# Nanobody edits against a RelE/ParE family toxin

A tyrosine on a strand near the toxin's N-terminus marks this binding site, alongside a lysine-rich helical surface. The target belongs to the RelE/ParE family of type II toxin-antitoxin systems, and the binder is a 121-residue nanobody. Every complex here is a computed model, and every binding outcome is a prediction rather than a measurement.

Target sequence: MTWKVEYFKEAQDDLKKMDKSVKIRALKVIEKVSENPLPRVEGGYGKPLENYQYTKLSGYFKIRSGKFRIVYGLVRKEETMKIVVVAVRDDGTVYDIANKRINRE

Starting nanobody: QVQLQESGGGLVQAGGSLRLSCAASRSLDDIFSMNWYRQPPGMQRELVATIILDDFIKYADSVKGRFTISRDRARNTVYLQMNSLKPEDTGVYYCNARRLVSGFGGSEDYWGQGTQVTVSS

The two are predicted to dock like this:
């Protein structure tokens, strides 16, 4: 069953910076994962993140597909997948960006 | 705020075509997705077609190959071309615009009033 996909406003901004073909591919990757975004141990596509040093990302998940690096969360009660960051590079900053968006205040 | 106004519904025989229009009161540049929903008689409202960020289009399986969603940016209008209509396509069709708001997944939805589509056999 495909989960609802919601986006952080900042994730919309991430997508809007991409050219058309890259944007479409990113959205297709997200759609595929939305078919079952649960953790892999529960049979889903989700790869869990953990707290590490100054980042607090436990309970969130990553997608690595080609050059795409995506961080998302789940609201199980609503069967909703929430997209936090969409990036096209593998330089590690995606997790710092996700942490700032999730743990702001 | 966005005001949406649907038009183009009506009575049509099976196999026929209709084109629905959804005129927006202003530019949709800040809108995440434009959507068409329908509510068949006595049933829940269901998503028919969506355009995400102007470039990513999805359709319900029941309408693939028959319906086409499109957008005219100059007129701030979204269309649903409906071909090869069937009695089961009968229902009230709603236009929806979804705007994302800051924070943890908040959104604002704007709905038109709906337009009736009736497909007779």
């Amino acid at each position: 069953m495909t989960w609802k996909v919601e986006y952080f406003k900042e994730a919309q901004d991430d997508l809007k910076k991409m050219d058309k073909s890259v944007k479409i591919r990113a959205l297709k990757v997200i759609e595929k994962v939305s078919e079952n975004p649960l953790p892999r141990v529960e049979g889903g596509y989700g790869k869990p993140l953990e707290n590490y040093q100054y980042t607090k990302l436990s309970g969130y998940f990553k997608i690595r597909s080609g050059k795409f690096r995506i961080v998302y969360g789940l609201v199980r009660k609503e069967e909703t997948m929430k997209i936090v960051v969409v990036a096209v590079r593998d330089d590690g900053t995606v997790y710092d960006i996700a942490n700032k968006r999730i743990n702001r205040e | 705020q966005v005001q949406l106004q649907e038009s183009g519904g009506g009575l049509v025989q099976a196999g026929g075509s209709l084109r629905l229009s959804c005129a927006a009161s202003r530019s949709l540049d800040d809108i995440f997705s434009m959507n068409w929903y329908r509510q068949p008689p006595g049933m829940q409202r269901e998503l028919v077609a969506t355009i995400i960020l102007d470039d990513f289009i999805k359709y319900a399986d029941s309408v693939k190959g028959r319906f086409t969603i499109s957008r005219d940016r100059a007129r701030n209008t979204v269309y649903l071309q409906m071909n090869s209509l069937k009695p089961e396509d009968t229902g009230v069709y709603y236009c929806n615009a979804r705007r994302l708001v800051s924070g943890f997944g908040g959104s604002e939805d704007y709905w038109g009033q709906g337009t009736q589509v009736t497909v007779s056999s």

Numbering runs sequentially along each chain, with no antibody scheme. Edits are always to the binder, and each mutant is built on and compared with the incumbent, the best design so far.

## D30Q and F56Q

Against the target, the D30Q/F56Q mutant is predicted to perform far worse than the incumbent. In CDR1, D30 only grazes target Q12, while F56 in CDR2 lies against target L27 and K28. The mutant has no reliable docking position. Putting a polar amide on that greasy helical patch is a plausible cause, though the edits are not separated.

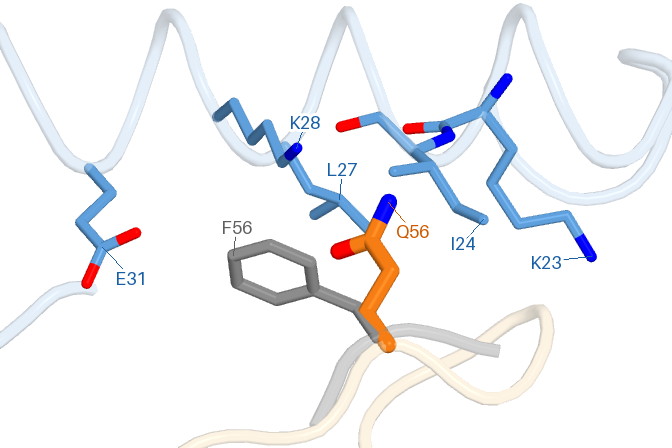
F56Q near target I24, L27 and K28, overlaid on the earlier pose, with the old side chain gray, the new one orange and target residues blue. Here and below, any dashes link polar atoms that lie close in one sampled model; a bond that most other predictions lack is treated as absent in the text.

## D29L and F32M

Versus the incumbent, the D29L/F32M mutant is probably a much weaker binder. In CDR1, D29 makes a backbone hydrogen bond to target K16, and F32 rests on target Y7 and Q12. The model cannot place the mutant with confidence. Losing either an acid near a lysine or a rigid ring beside a tyrosine could be responsible.

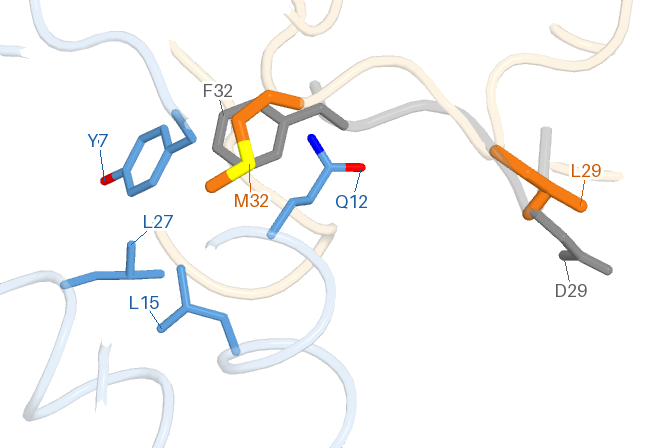
F32M and D29L with target Y7, Q12, L15 and L27.

## K58Y

It seems that K58Y, placed in the incumbent, is strongly unfavorable to predicted binding. K58 in CDR2 forms a salt bridge with target E31, and with tyrosine there no dependable pose emerges. A neutral ring cannot replace the ion pair, which suggests that the charge helps locate this loop.

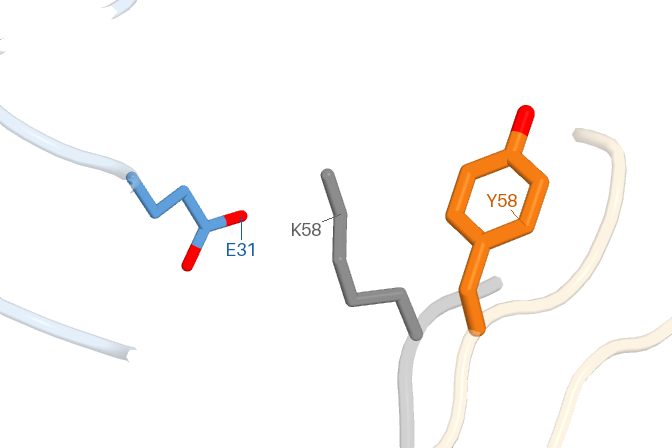
K58Y with target E31.

## G105S

The G105S mutant is expected to perform on par with the incumbent. G105 in CDR3 brushes target E6, Y7 and F8, and serine makes no lasting contact. The position appears to contribute little directly, and the starting design stays.

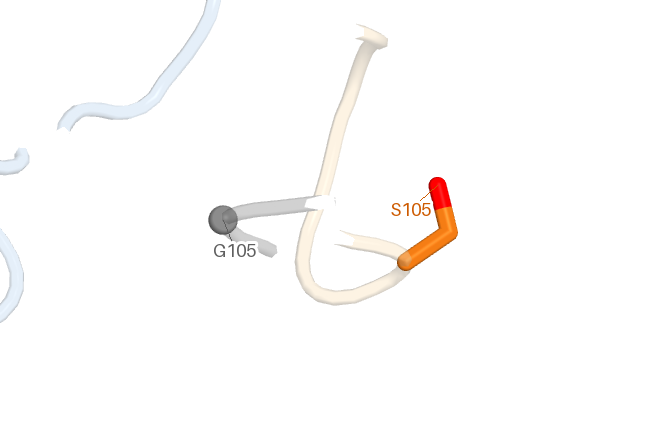
G105S, with the old binder overlaid on the new pose and no target residue close enough to draw.

## V101L and F104R

The V101L/F104R mutant is probably a stronger binder than the incumbent. At CDR3 position 101, valine and leucine both just reach target K9. Binder F104 contacts target F8 and I102, with a backbone hydrogen bond to target K82, whereas arginine hydrogen-bonds to the backbone of target I102. That polar anchor may help, but neither edit can be credited alone. Both carry forward.

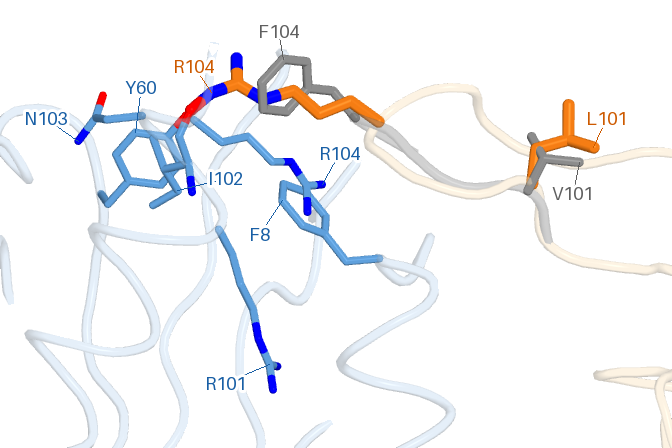
F104R and V101L with target F8, Y60 and I102.

## L101G

In the model, L101G is very unfavorable to binding. L101 has only a glancing contact with target K9, yet the glycine mutant finds no convincing pose. So small a contact hardly explains the loss. Glycine may leave CDR3 too flexible, where valine or leucine would restrain it.

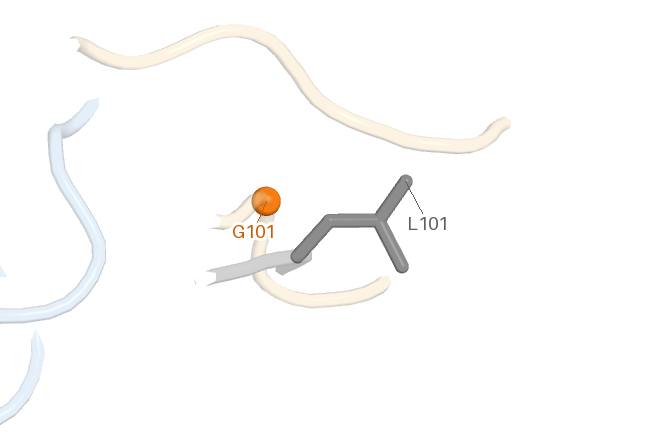
L101G, with no target residue near enough to draw.

## F32V and L100Y

Against the target, the F32V/L100Y mutant is computed to perform far worse than the incumbent. Binder F32 and L100, from CDR1 and CDR3, both lean on target Y7 and Q12, and L100 also meets target K9. Shrinking one and enlarging the other leaves the docking uncertain. This mutant alone cannot say which edit does the damage.

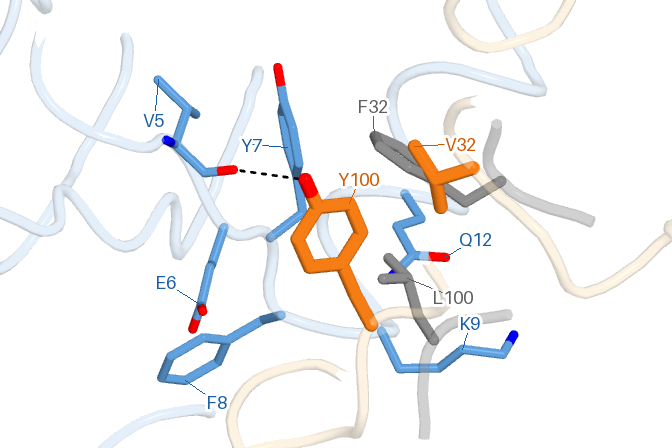
L100Y and F32V with target Y7, K9 and Q12.

## F56N and G103F

Versus the incumbent, the F56N/G103F mutant is probably much the weaker binder. It removes the ring that covers target L27 and K28, and adds one at binder G103, a CDR3 residue that only skims target R104. No trustworthy pose results. Lost hydrophobic contact, a crowded loop or both could account for this.

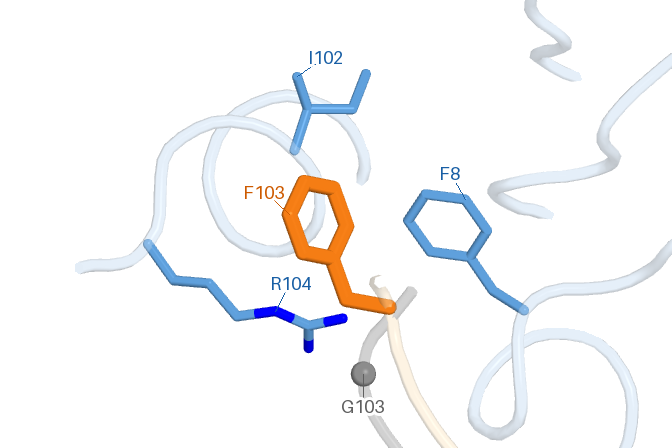
G103F near target F8, I102 and R104, with the mutant overlaid on the earlier pose.

## G105R

It seems that G105R is favorable to predicted binding. Neither glycine nor arginine holds a persistent target contact here, and the gains appear earlier in CDR3. Binder L101 forms a backbone-to-backbone hydrogen bond with target K9, while binder S102 and the G103 backbone hydrogen-bond to target E10. The effect is presumably indirect, through loop shape, although simply replacing glycine is not enough, since serine makes no difference in the starting design. R105 joins the incumbent.

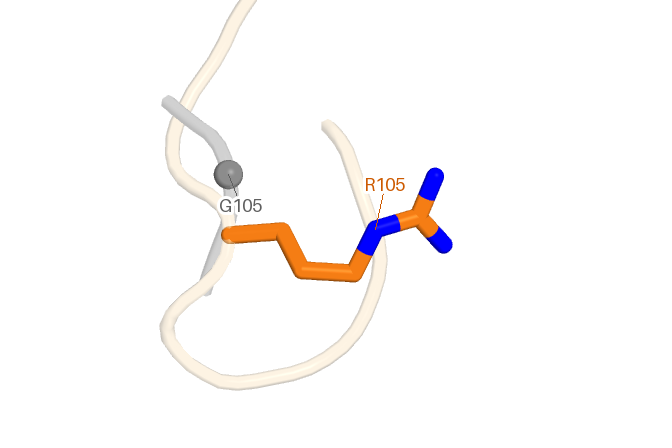
G105R, with no target residue within drawing range.

## F32L

The F32L mutant is predicted to perform far worse than the incumbent. Leucine still touches target Y7 and Q12, as phenylalanine does, but the hydrogen bonds from binder L101 to target K9 and binder S102 to target E10 disappear. The ring may therefore support the seating of CDR3 in a way that aliphatic side chains cannot. That would also fit the mutants carrying methionine and valine here.

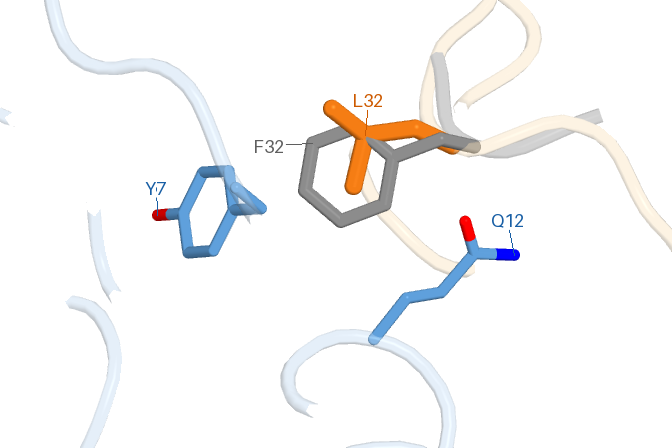
F32L with target Y7 and Q12.

## L100Y

On its own, L100Y probably gives a stronger binder than the incumbent. Leucine contacts target Y7, K9 and Q12, while tyrosine lies along target E6 and Y7 and makes a backbone hydrogen bond to Q12. A flat ring may suit this strand better. There is a cost in CDR2, where L53 loses target Q12 and K16, and D55 loses a salt bridge to target K20.

Y100 carries forward. The result points to F32V as the trouble in the earlier pair, although that mutant also lacks R105.

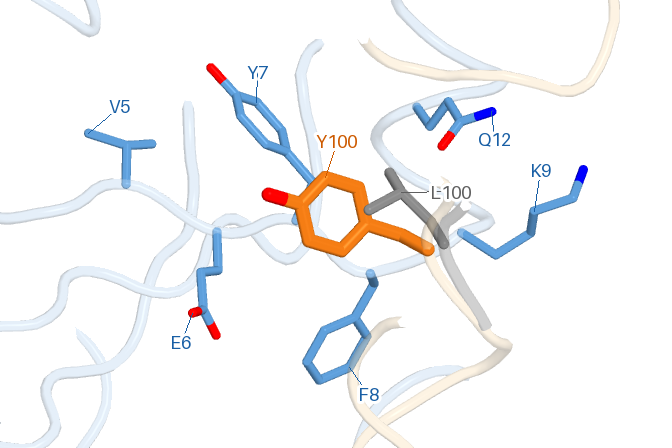
L100Y with target E6, Y7, K9 and Q12.

## G103R and R104L

Together, G103R and R104L appear unfavorable to modeled binding. Binder position 103 trades its backbone hydrogen bond to target E10 for contact with target F8 and a hydrogen bond to the backbone of target R104. Binder R104, which touches target F8 and I102 and bonds to the I102 backbone, becomes a leucine with no stable partner. The bonds from binder L101 and S102 to target K9 and E10 also go. Moving the arginine one place along seems to unseat the loop.

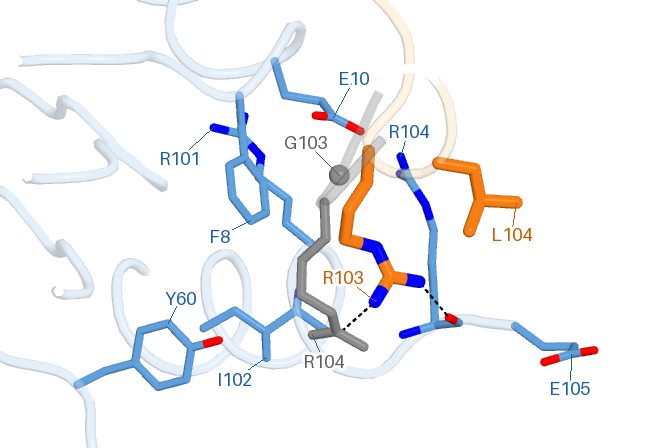
G103R and R104L with target F8, E10, I102 and R104.

## Y100R

Against the target, the Y100R mutant is expected to perform far worse than the incumbent. Y100 contacts target E6 and Y7 and bonds through its backbone to Q12, whereas the arginine mutant cannot be docked reliably. Leucine and tyrosine are both accommodated, so the site probably prefers an uncharged, largely hydrophobic side chain. Nearby target K9 may also repel arginine.

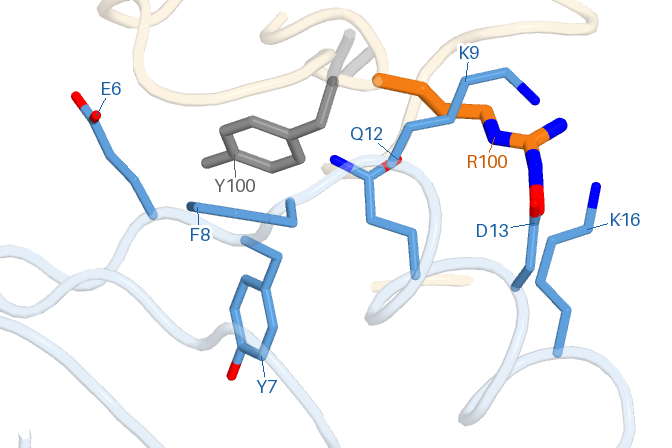
Y100R with target E6, Y7, K9 and Q12.

## R105N

Versus the incumbent, the R105N mutant is probably an equally good binder. Neither side chain keeps hold of the target, which suggests that the earlier gain at this position does not require a positive charge. R105 stays.

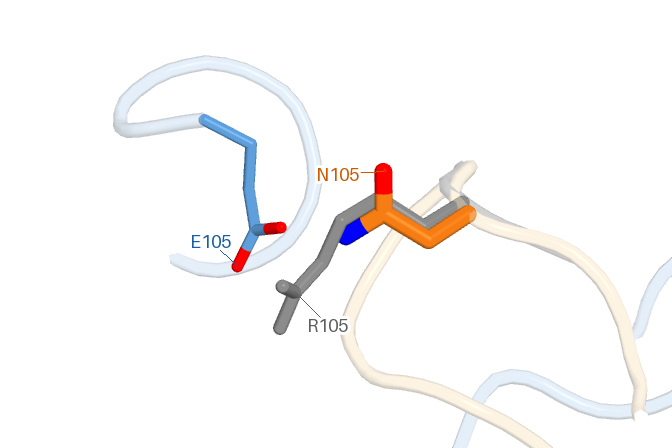
R105N with target E105.

## F56N

It seems that F56N alone is unfavorable to predicted binding. F56 spans target I24, L27 and K28, but asparagine reaches only L27. A short polar side chain presumably covers too little of this hydrophobic patch. The loss is milder than in the earlier pairing with G103F, though the incumbent has changed since then.

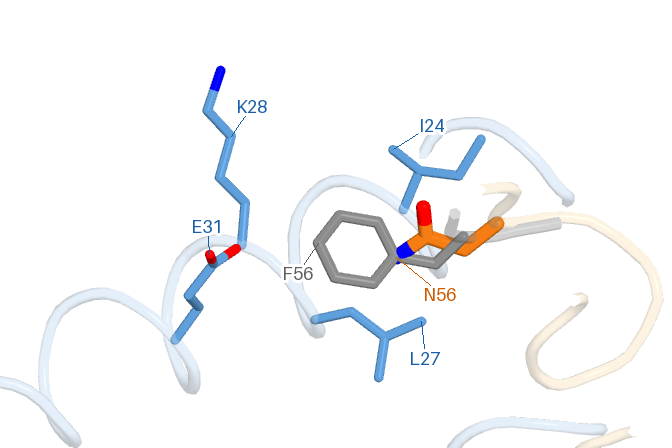
F56N with target I24, L27 and K28.

## L53K

The L53K mutant is computed to perform far worse than the incumbent. L53 in CDR2 nestles against target L15 and K23, with a backbone hydrogen bond to K23. Lysine keeps no regular contact, and the salt bridge from binder K58 to target E31 is lost too. Binder F32 picks up target L15, evidently without compensating. A positive charge among the target's lysines probably pushes CDR2 away.

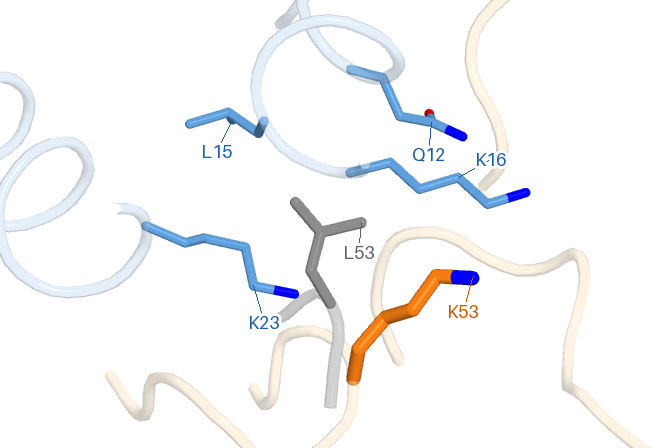
L53K with target Q12, L15, K16 and K23.

## K58R and R104W

The K58R/R104W mutant is probably a stronger binder than the incumbent. R58 preserves the salt bridge to target E31. At binder position 104, arginine's contacts with target F8 and I102 give way to a tryptophan that meets target F8, Y60, V75 and K82 and hydrogen-bonds to Y60. A broad ring with an NH donor suits such a largely hydrophobic surface, but the edits are not separated, so the credit is uncertain. Both are kept.

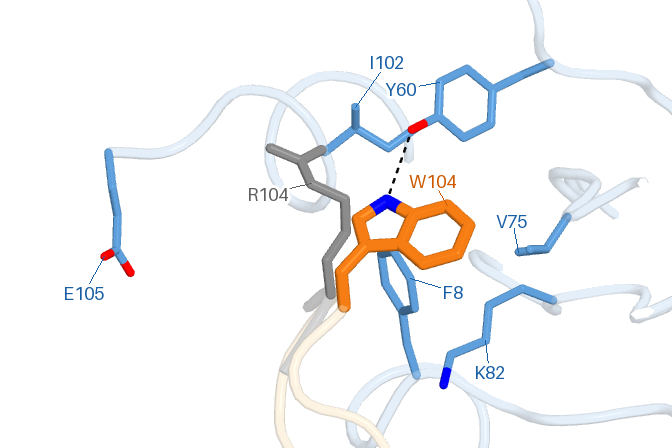
R104W with target F8, Y60, V75 and K82.

## The resulting design

The best design overall carries K58R, L100Y, V101L, F104W and G105R relative to the start. It is predicted to bind far better, with a confidently modeled interface.

Final sequence: QVQLQESGGGLVQAGGSLRLSCAASRSLDDIFSMNWYRQPPGMQRELVATIILDDFIRYADSVKGRFTISRDRARNTVYLQMNSLKPEDTGVYYCNARRYLSGWRGSEDYWGQGTQVTVSS

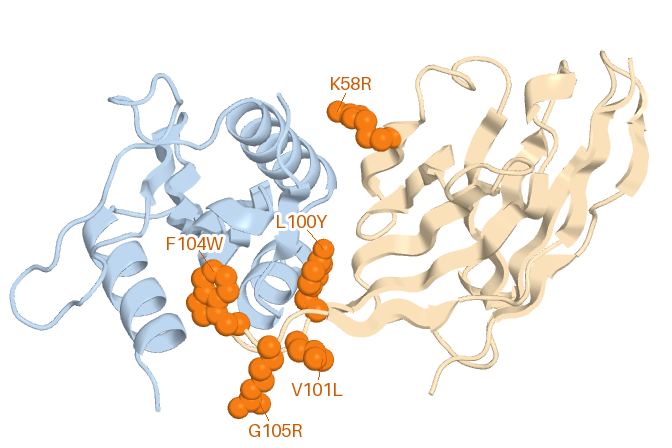
The final complex, with the target pale blue, the binder pale orange and side chains that differ from the start as orange spheres.

## What the target wants

Around target Y7, the predictions favor aromatic rings at binder positions 32 and 100. Along the helical face, they favor leucine at 53 against target L15 and K23, phenylalanine at 56 over target I24, L27 and K28, and lysine or arginine at 58 for target E31. Binder I52 and D55 are never varied, but contribute a contact with target L27 and a salt bridge to target K23, respectively.

In CDR3, the favored design hydrogen-bonds to target K9 and E10 through binder residues 101 to 103, and sets tryptophan 104 against target F8 and Y60. Arginine and asparagine serve equally at 105, apparently without engaging the target.

The predictions argue against positive charge at 53 or 100, losing the charge at 58, aliphatic side chains at 32, polar amides at 56 and glycine at 101. Bulky residues at 103 are also suspect, though they appear only alongside other edits.